The target is a DUF1667 domain-containing protein from Lentisphaerota.

Target sequence: MKKALVCISCPMGCCLEAEISEQGEFLGLSGNHCARGAAYARQECLSPTRMVTALLPVPGIVTPLSVRTDKPLPKAQIFPCLEYLKTVKPSLPVRIGDIIVPDILNSGVNIIATRNLPSD

Starting minibinder: DRHKNKEIIKLILELFIAIQKRFVEKDKDEDEMEEFVDDILDFIDLVFDGKYKELKKSLIKMEKKLEKLGILNKEIIKLIKKIIKLVENN

Modelled complex:
């Protein structure tokens, strides 16, 4: 599969295209102007990401709030994300799409509600 | 009994956490995890509605799905058995 990247390793800001096997192996790269771009692309492509879905307890009720990430989160951050979510206490009312946690763990990923929970 | 329903729901949420841990460990797809989130929410609704027979049947079906996905473990089995035991004793 093909993955587009912008290199941040140098001021040139090269637009890169990496090829990844279905097993997650780095197969190749185009568009780089230096070895730093190639190293950057390999590291970024081998950092798998996943959507995350979770249930958050809501103070005062027994029904949990279902949430998910709004885009894939780096796999290494999933367990830290789940640990952080244990401390989150959503306020009612909640509507689908509400941002429950913005920019979780400085990831650029938001945690959003996937169900409505009315006010008590 | 209202305190027994609260204990059943507590165990259901513990079950979700155990399942979620296994999904992450086994690198399973988020679409499959979303299905189990829906299942867990349905179980909680069944408890509120007093539909304990349906909850038991649904837990057994979920156990089979978890086994087919290769994420079933001893902790999950123990939690399912605990929930079924409380449901049968109500």
């Amino acid at each position: 599969m093909k993955k587009a990247l912008v290199c941040i390793s140098c001021p040139m800001g090269c637009c890169l295209e990496a090829e990844i096997s279905e097993q997650g192996e780095f197969l190749g790269l185009s568009g780089n102007h230096c070895a730093r771009g190639a190293a950057y692309a390999r590291q970024e492509c081998l950092s798998p990401t996943r959507m995350v879905t979770a249930l958050l307890p809501v103070p005062g009720i027994v029904t949990p709030l279902s949430v998910r990430t709004d885009k894939p989160l780096p796999k290494a951050q999933i367990f830290p994300c789940l640990e952080y979510l244990k401390t989150v206490k959503p306020s009612l009312p909640v509507r689908i799409g509400d941002i429950i946690v913005p920019d979780i763990l400085n990831s650029g990923v938001n945690i959003i509600a996937t169900r409505n929970l009315p006010s008590d | 009994d209202r305190h027994k329903n609260k204990e059943i729901i507590k165990l259901i949420l513990e079950l979700f956490i155990a399942i979620q841990k296994r999904f992450v460990e086994k690198d399973k797809d988020e679409d499959e995890m979303e299905e189990f989130v829906d299942d867990i929410l349905d179980f909680i609704d069944l408890v509120f509605d007093g539909k304990y027979k349906e909850l038991k049947k649904s837990l057994i079906k979920m156990e089979k799905k978890l086994e087919k996905l290769g994420i079933l473990n001893k902790e999950i089995i123990k939690l399912i058995k605990k929930i079924i035991k409380l449901v049968e004793n109500n």

All structures and outcomes described here are model predictions, not experimental results.

The first variant is Phe16Gln/Asp27His. Phe16, in the binder's first helix, rests on the target's Ala54 and Leu55, while Asp27, in the following loop, forms salt bridges with target Arg50 and Lys75. The model suggests that the pair lowers affinity. Gln16 hydrogen-bonds to the Leu55 backbone and His27 to Lys75, but these bonds, and a few new contacts elsewhere, probably cannot replace the aromatic packing and charge pairing.

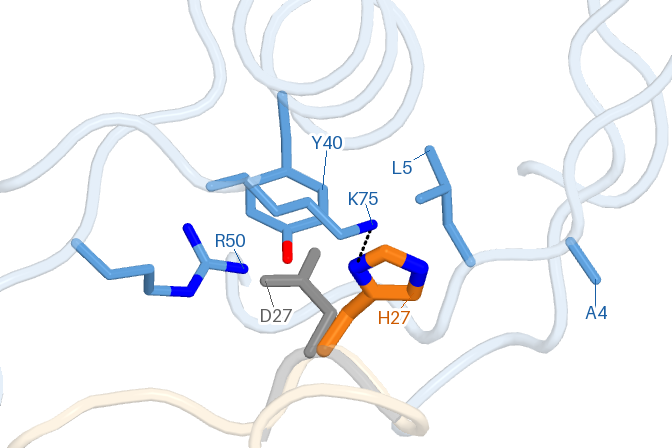
Asp27His near target Arg50 and Lys75, with the old binder laid onto the new pose, the old side chain gray, the new one orange and target residues blue. Dashes in these pictures mark polar contacts in a single prediction; the text follows the consensus of the predictions, so the two can differ.

Next comes Val24Leu/Glu25Met/Leu41Asp. Val24 sits against the target's Ile78 and Phe79, Glu25 grazes Phe79, and Leu41, in the binder's second helix, covers target Leu55 and Pro64. This variant shows reduced predicted binding, and the model cannot place it with confidence. A carboxylate on a hydrophobic patch makes Asp41 a suspect, though the mutations are not separated.

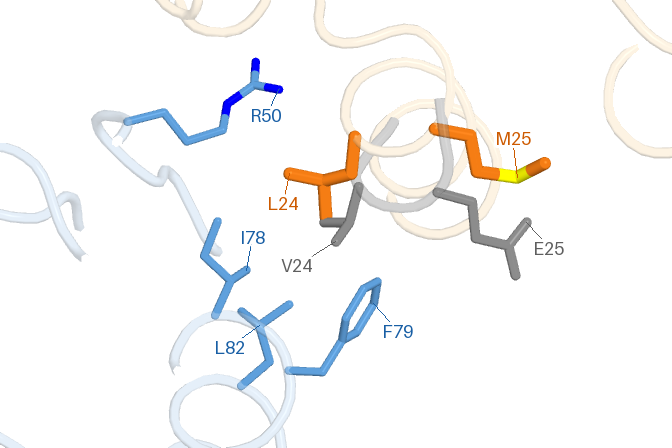
Val24Leu and Glu25Met with target Ile78 and Phe79.

Glu25Leu/Asp27Gly/Ile44Leu changes the glutamate near target Phe79, the salt-bridging aspartate, and an isoleucine lying on target Pro64. The takeaway is that predicted binding deteriorates. Leu25 reaches Phe79 and Leu44 keeps Pro64, but binder Leu13 loses that proline. Glycine cannot pair with Arg50 or Lys75, which may be the main cost.

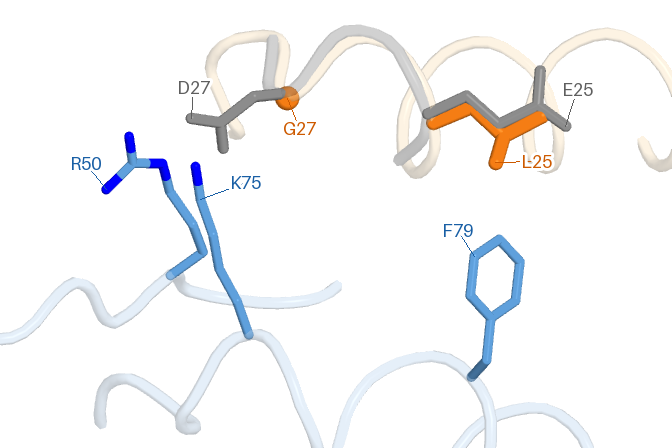
Asp27Gly and Glu25Leu with target Arg50, Lys75 and Phe79.

In Phe23Val/Glu30Pro, the phenylalanine has no lasting contact with the target, and the glutamate, at the start of the second helix, lies against target Met51. The model puts affinity higher than before, making this the best design so far. Val23 also lacks a stable contact, while Pro30 leans on target Arg50. Proline suits a helix's first turn and may steady the neighboring loop, though either mutation could be responsible.

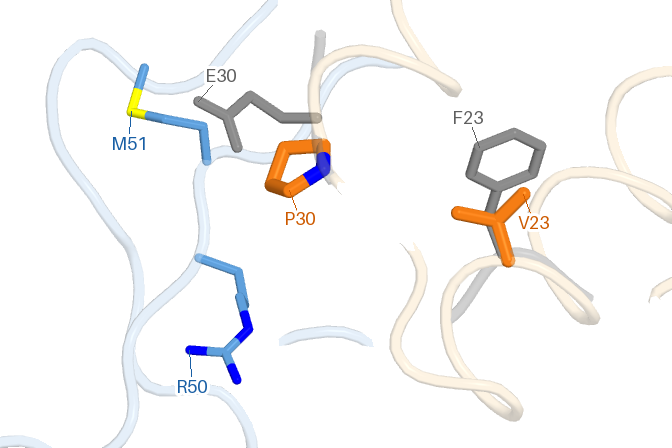
Glu30Pro and Phe23Val with target Arg50 and Met51.

On that background comes Gln20Arg/Phe48Met. Gln20 hydrogen-bonds to the backbone of the target's Thr53 and touches its Leu82, while Phe48 rests on target Val62. The variant shows weaker computed binding. Both new residues keep those contacts, but binder Ile9, Leu13 and Lys21 lose theirs, suggesting that the first helix sits less snugly.

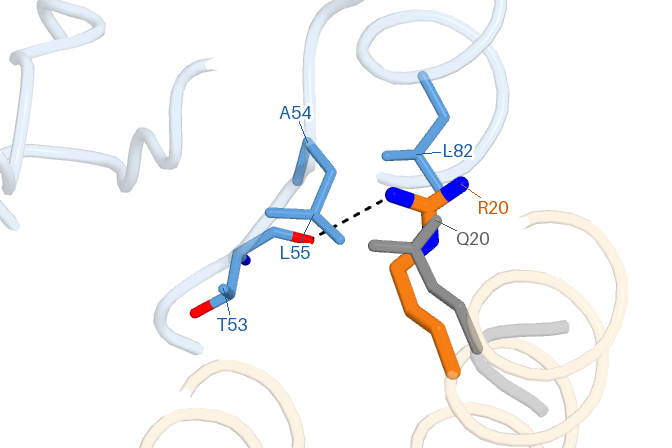
Gln20Arg with target Thr53 and Leu82.

Leu13Val/Lys21Arg alters first-helix residues that lie on the target's Pro64 and Phe79, respectively. Here predicted binding falls. Val13 still reaches Pro64, but Arg21 leaves Phe79, and binder Leu41 and Phe48 lose their hold on the target. The shorter valine may support the hydrophobic cluster less well.

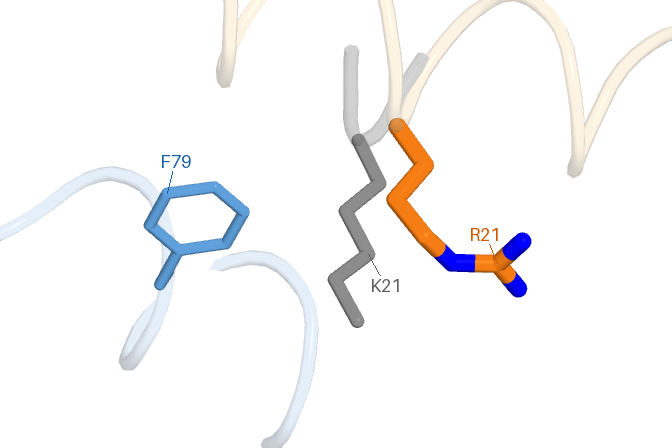
Lys21Arg with target Phe79.

Phe16Asp, on its own, replaces the ring covering target Ala54 and Leu55. The model suggests that affinity ends up far lower, and it finds no reliable binding mode. Together with the glutamine variant, this implies that the site wants a hydrophobic side chain and tolerates a buried charge poorly.

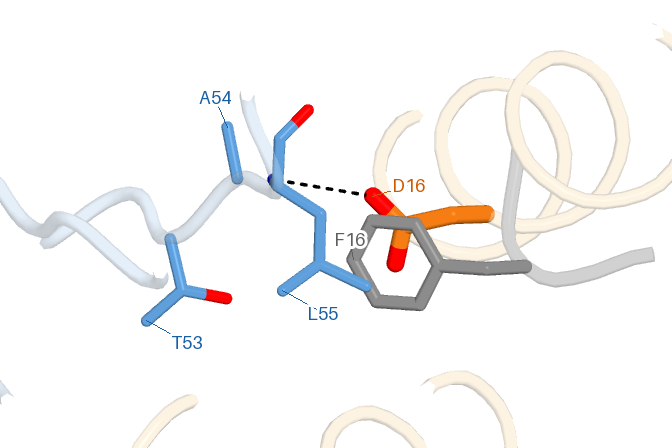
Phe16Asp with target Ala54 and Leu55.

Val24Phe/Asp27Asn changes the valine against target Ile78 and Phe79 and the aspartate paired with Arg50 and Lys75. The variant shows greatly reduced predicted binding. Its placement is uncertain, so new contacts cannot be read, but the ring may be too bulky, and asparagine lacks the charge for salt bridges.

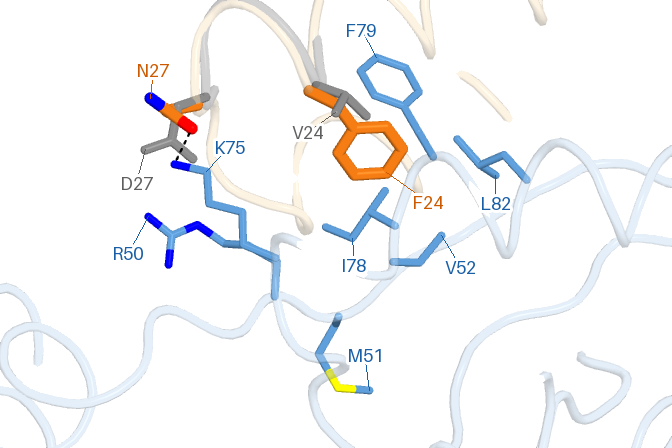
Val24Phe and Asp27Asn with target Arg50, Lys75, Ile78 and Phe79.

Gln20Met/Lys21Arg/Asp27Phe replaces the residues that engage the target's Thr53 backbone, its Phe79, and its Arg50 and Lys75. The upshot is that modelled binding deteriorates sharply, with no trustworthy complex. Methionine cannot reproduce the glutamine's hydrogen bond, nor phenylalanine the aspartate's charge, so the polar anchoring is probably gone.

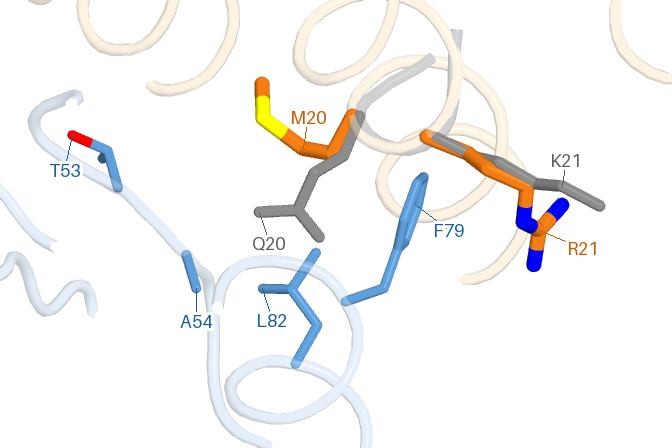
Gln20Met and Lys21Arg with target Thr53, Phe79 and Leu82, the variant laid onto the earlier design's pose.

Met33Trp changes a second-helix residue that only brushes target Thr53. The model puts affinity far below that of the best design so far and settles on no clear docking position. There is probably no room for a rigid indole so close to the target's strand.

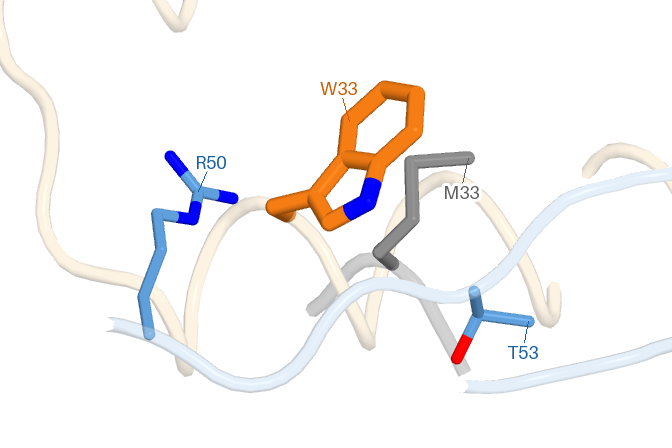
Met33Trp with target Arg50 and Thr53.

Phe48Lys replaces the ring on target Val62. This variant shows improved predicted binding and becomes the best design so far. Lys48 still lies along Val62 and adds a hydrogen bond to target Thr63. Its aliphatic stem and polar tip seem to suit this loop, offering a bond that neither phenylalanine nor methionine makes.

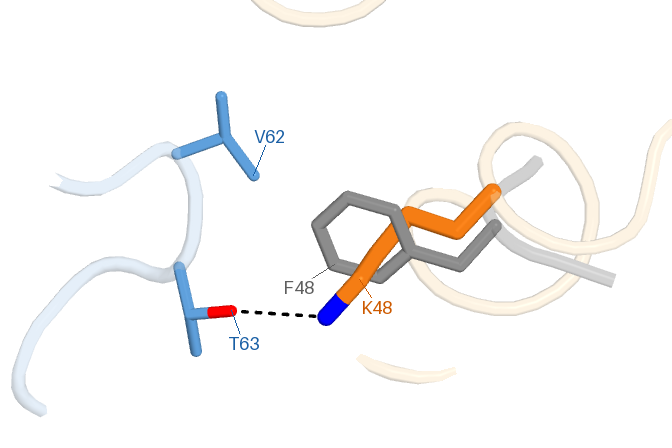
Phe48Lys with target Val62 and Thr63.

Val37Ala/Phe43Leu follows, both in the second helix. Val37 touches the target's Thr53 and Leu55, whereas Phe43 has no persistent partner on the target. The verdict is that predicted binding improves, and both mutations are kept. Ala37 retains only Leu55, Leu43 stays off the target, and binder Met33 now settles on target Val52 and Thr53. The smaller alanine may let the helix approach the strand, though Leu43 could contribute indirectly.

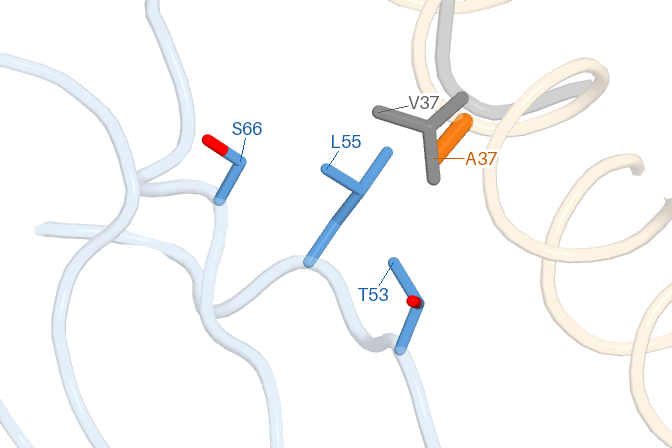
Val37Ala with target Thr53 and Leu55.

Ile9Ala/Val24Ile/Met33Glu changes residues resting on target Val62, on Ile78 and Phe79, and on Val52 and Thr53, respectively. The model suggests that affinity rises, so this becomes the best design so far. Ala9 nearly lets go of Val62, Ile24 keeps both partners, and Glu33 hydrogen-bonds to the Thr53 backbone. Binder Leu13 gains target Leu55, Ile44 gains Val62, and Lys28 makes a backbone hydrogen bond with Arg50, while Glu25 slips off Phe79. The added bonds and repacking plausibly help, but no single mutation can take the credit.

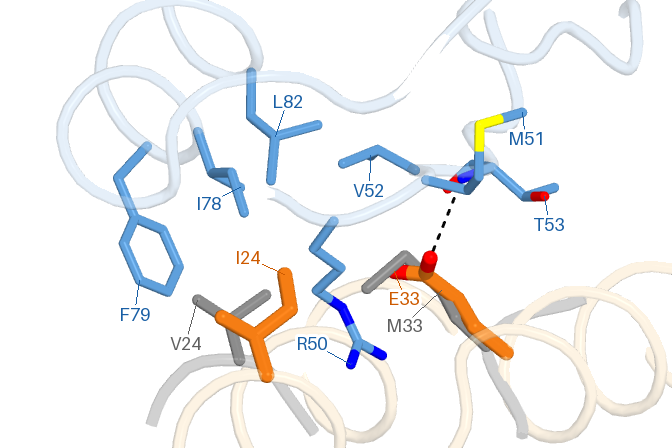
Val24Ile and Met33Glu with target Thr53, Ile78 and Phe79.

In Gln20Glu/Val23Lys/Asp29Glu, the glutamine is the one bonded to the target's Thr53 backbone, and the other two residues only skim target Arg50. The variant shows much weaker predicted binding. Glu20 hardly reaches Thr53 or Leu82, Lys23 has no stable contact, and Glu29 still skims Arg50. Binder Glu33 also loses Thr53, and Pro30 loses Met51. Glutamate lacks the amide's hydrogen-bond donor and may repel Glu33, which could undo both bonds to the strand.

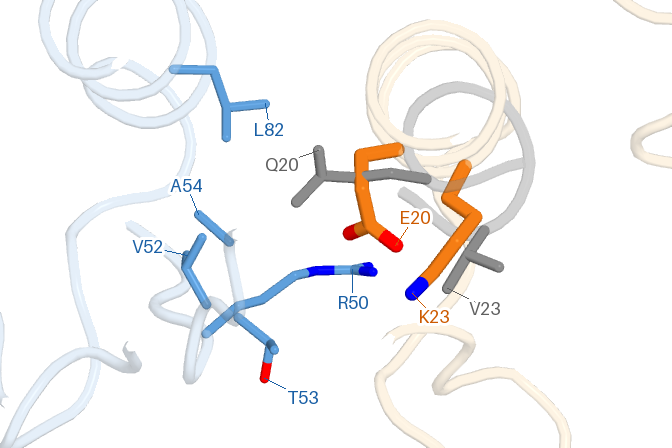
Gln20Glu and Val23Lys with target Arg50, Thr53 and Leu82.

Asp49Asn removes a charge from a second-helix position with no regular target contact. Predicted binding holds steady, and the mutation is not kept. Asn49 makes no contact either, so the charge here appears to matter little.

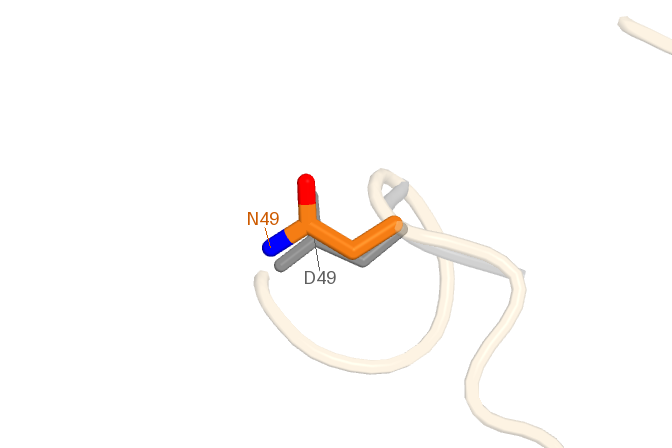
Asp49Asn, with no target residue close enough to draw.

Met62Ile/Ile80Val changes residues in the binder's third and fourth helices, neither of which engages the target. The model leaves affinity about where it was, and the best design so far stands. Both replacements are hydrophobic and stay off the interface, which likely explains the indifference.

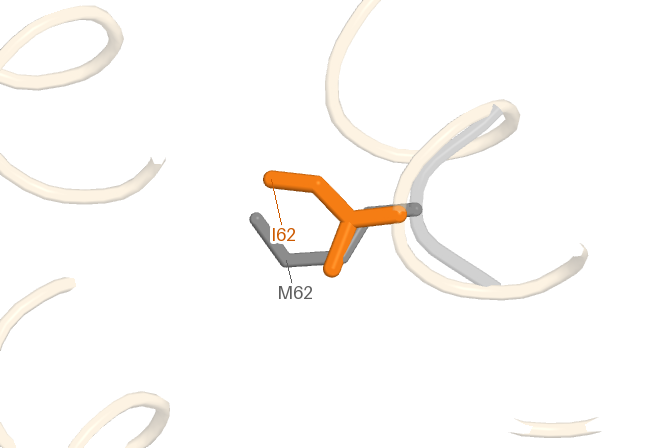
Met62Ile, with no target residue near enough to show.

The best design overall carries Ile9Ala/Phe23Val/Val24Ile/Glu30Pro/Met33Glu/Val37Ala/Phe43Leu/Phe48Lys. It is predicted to bind far better than the starting design, and its interface is modelled with confidence.

Final sequence: DRHKNKEIAKLILELFIAIQKRVIEKDKDPDEEEEFADDILDLIDLVKDGKYKELKKSLIKMEKKLEKLGILNKEIIKLIKKIIKLVENN

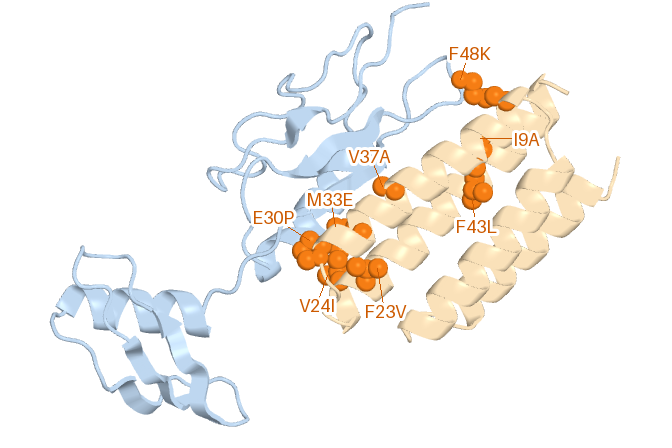
The final complex, with the target pale blue, the binder pale orange and side chains that differ from the start as orange spheres.

For this target, the predictions favor a hydrophobic center with well-placed polar anchors. The target's Ala54, Leu55, Val62 and Pro64 are covered by binder Leu13, Phe16, Ala37, Ile40, Leu41 and Ile44, with an aromatic ring favored at 16 and a small residue apparently enough at 37. Target Ile78 and Phe79 take a compact, branched valine or isoleucine at binder position 24, with Lys21 alongside.

Around that center, the favored design offers Gln20 and Glu33 to the target's Thr53 backbone, Asp27 to its Arg50 and Lys75, Asp38 to its Arg115, and Lys48 to its Val62 and Thr63, while Pro30 rests on Arg50 and Met51. The predictions argue most directly against aspartate at binder position 16 and tryptophan at 33. Replacing Gln20, Lys21 or Asp27, or putting a ring at 24 or a charge at 41, also looks unfavorable, although those changes appear only alongside other mutations.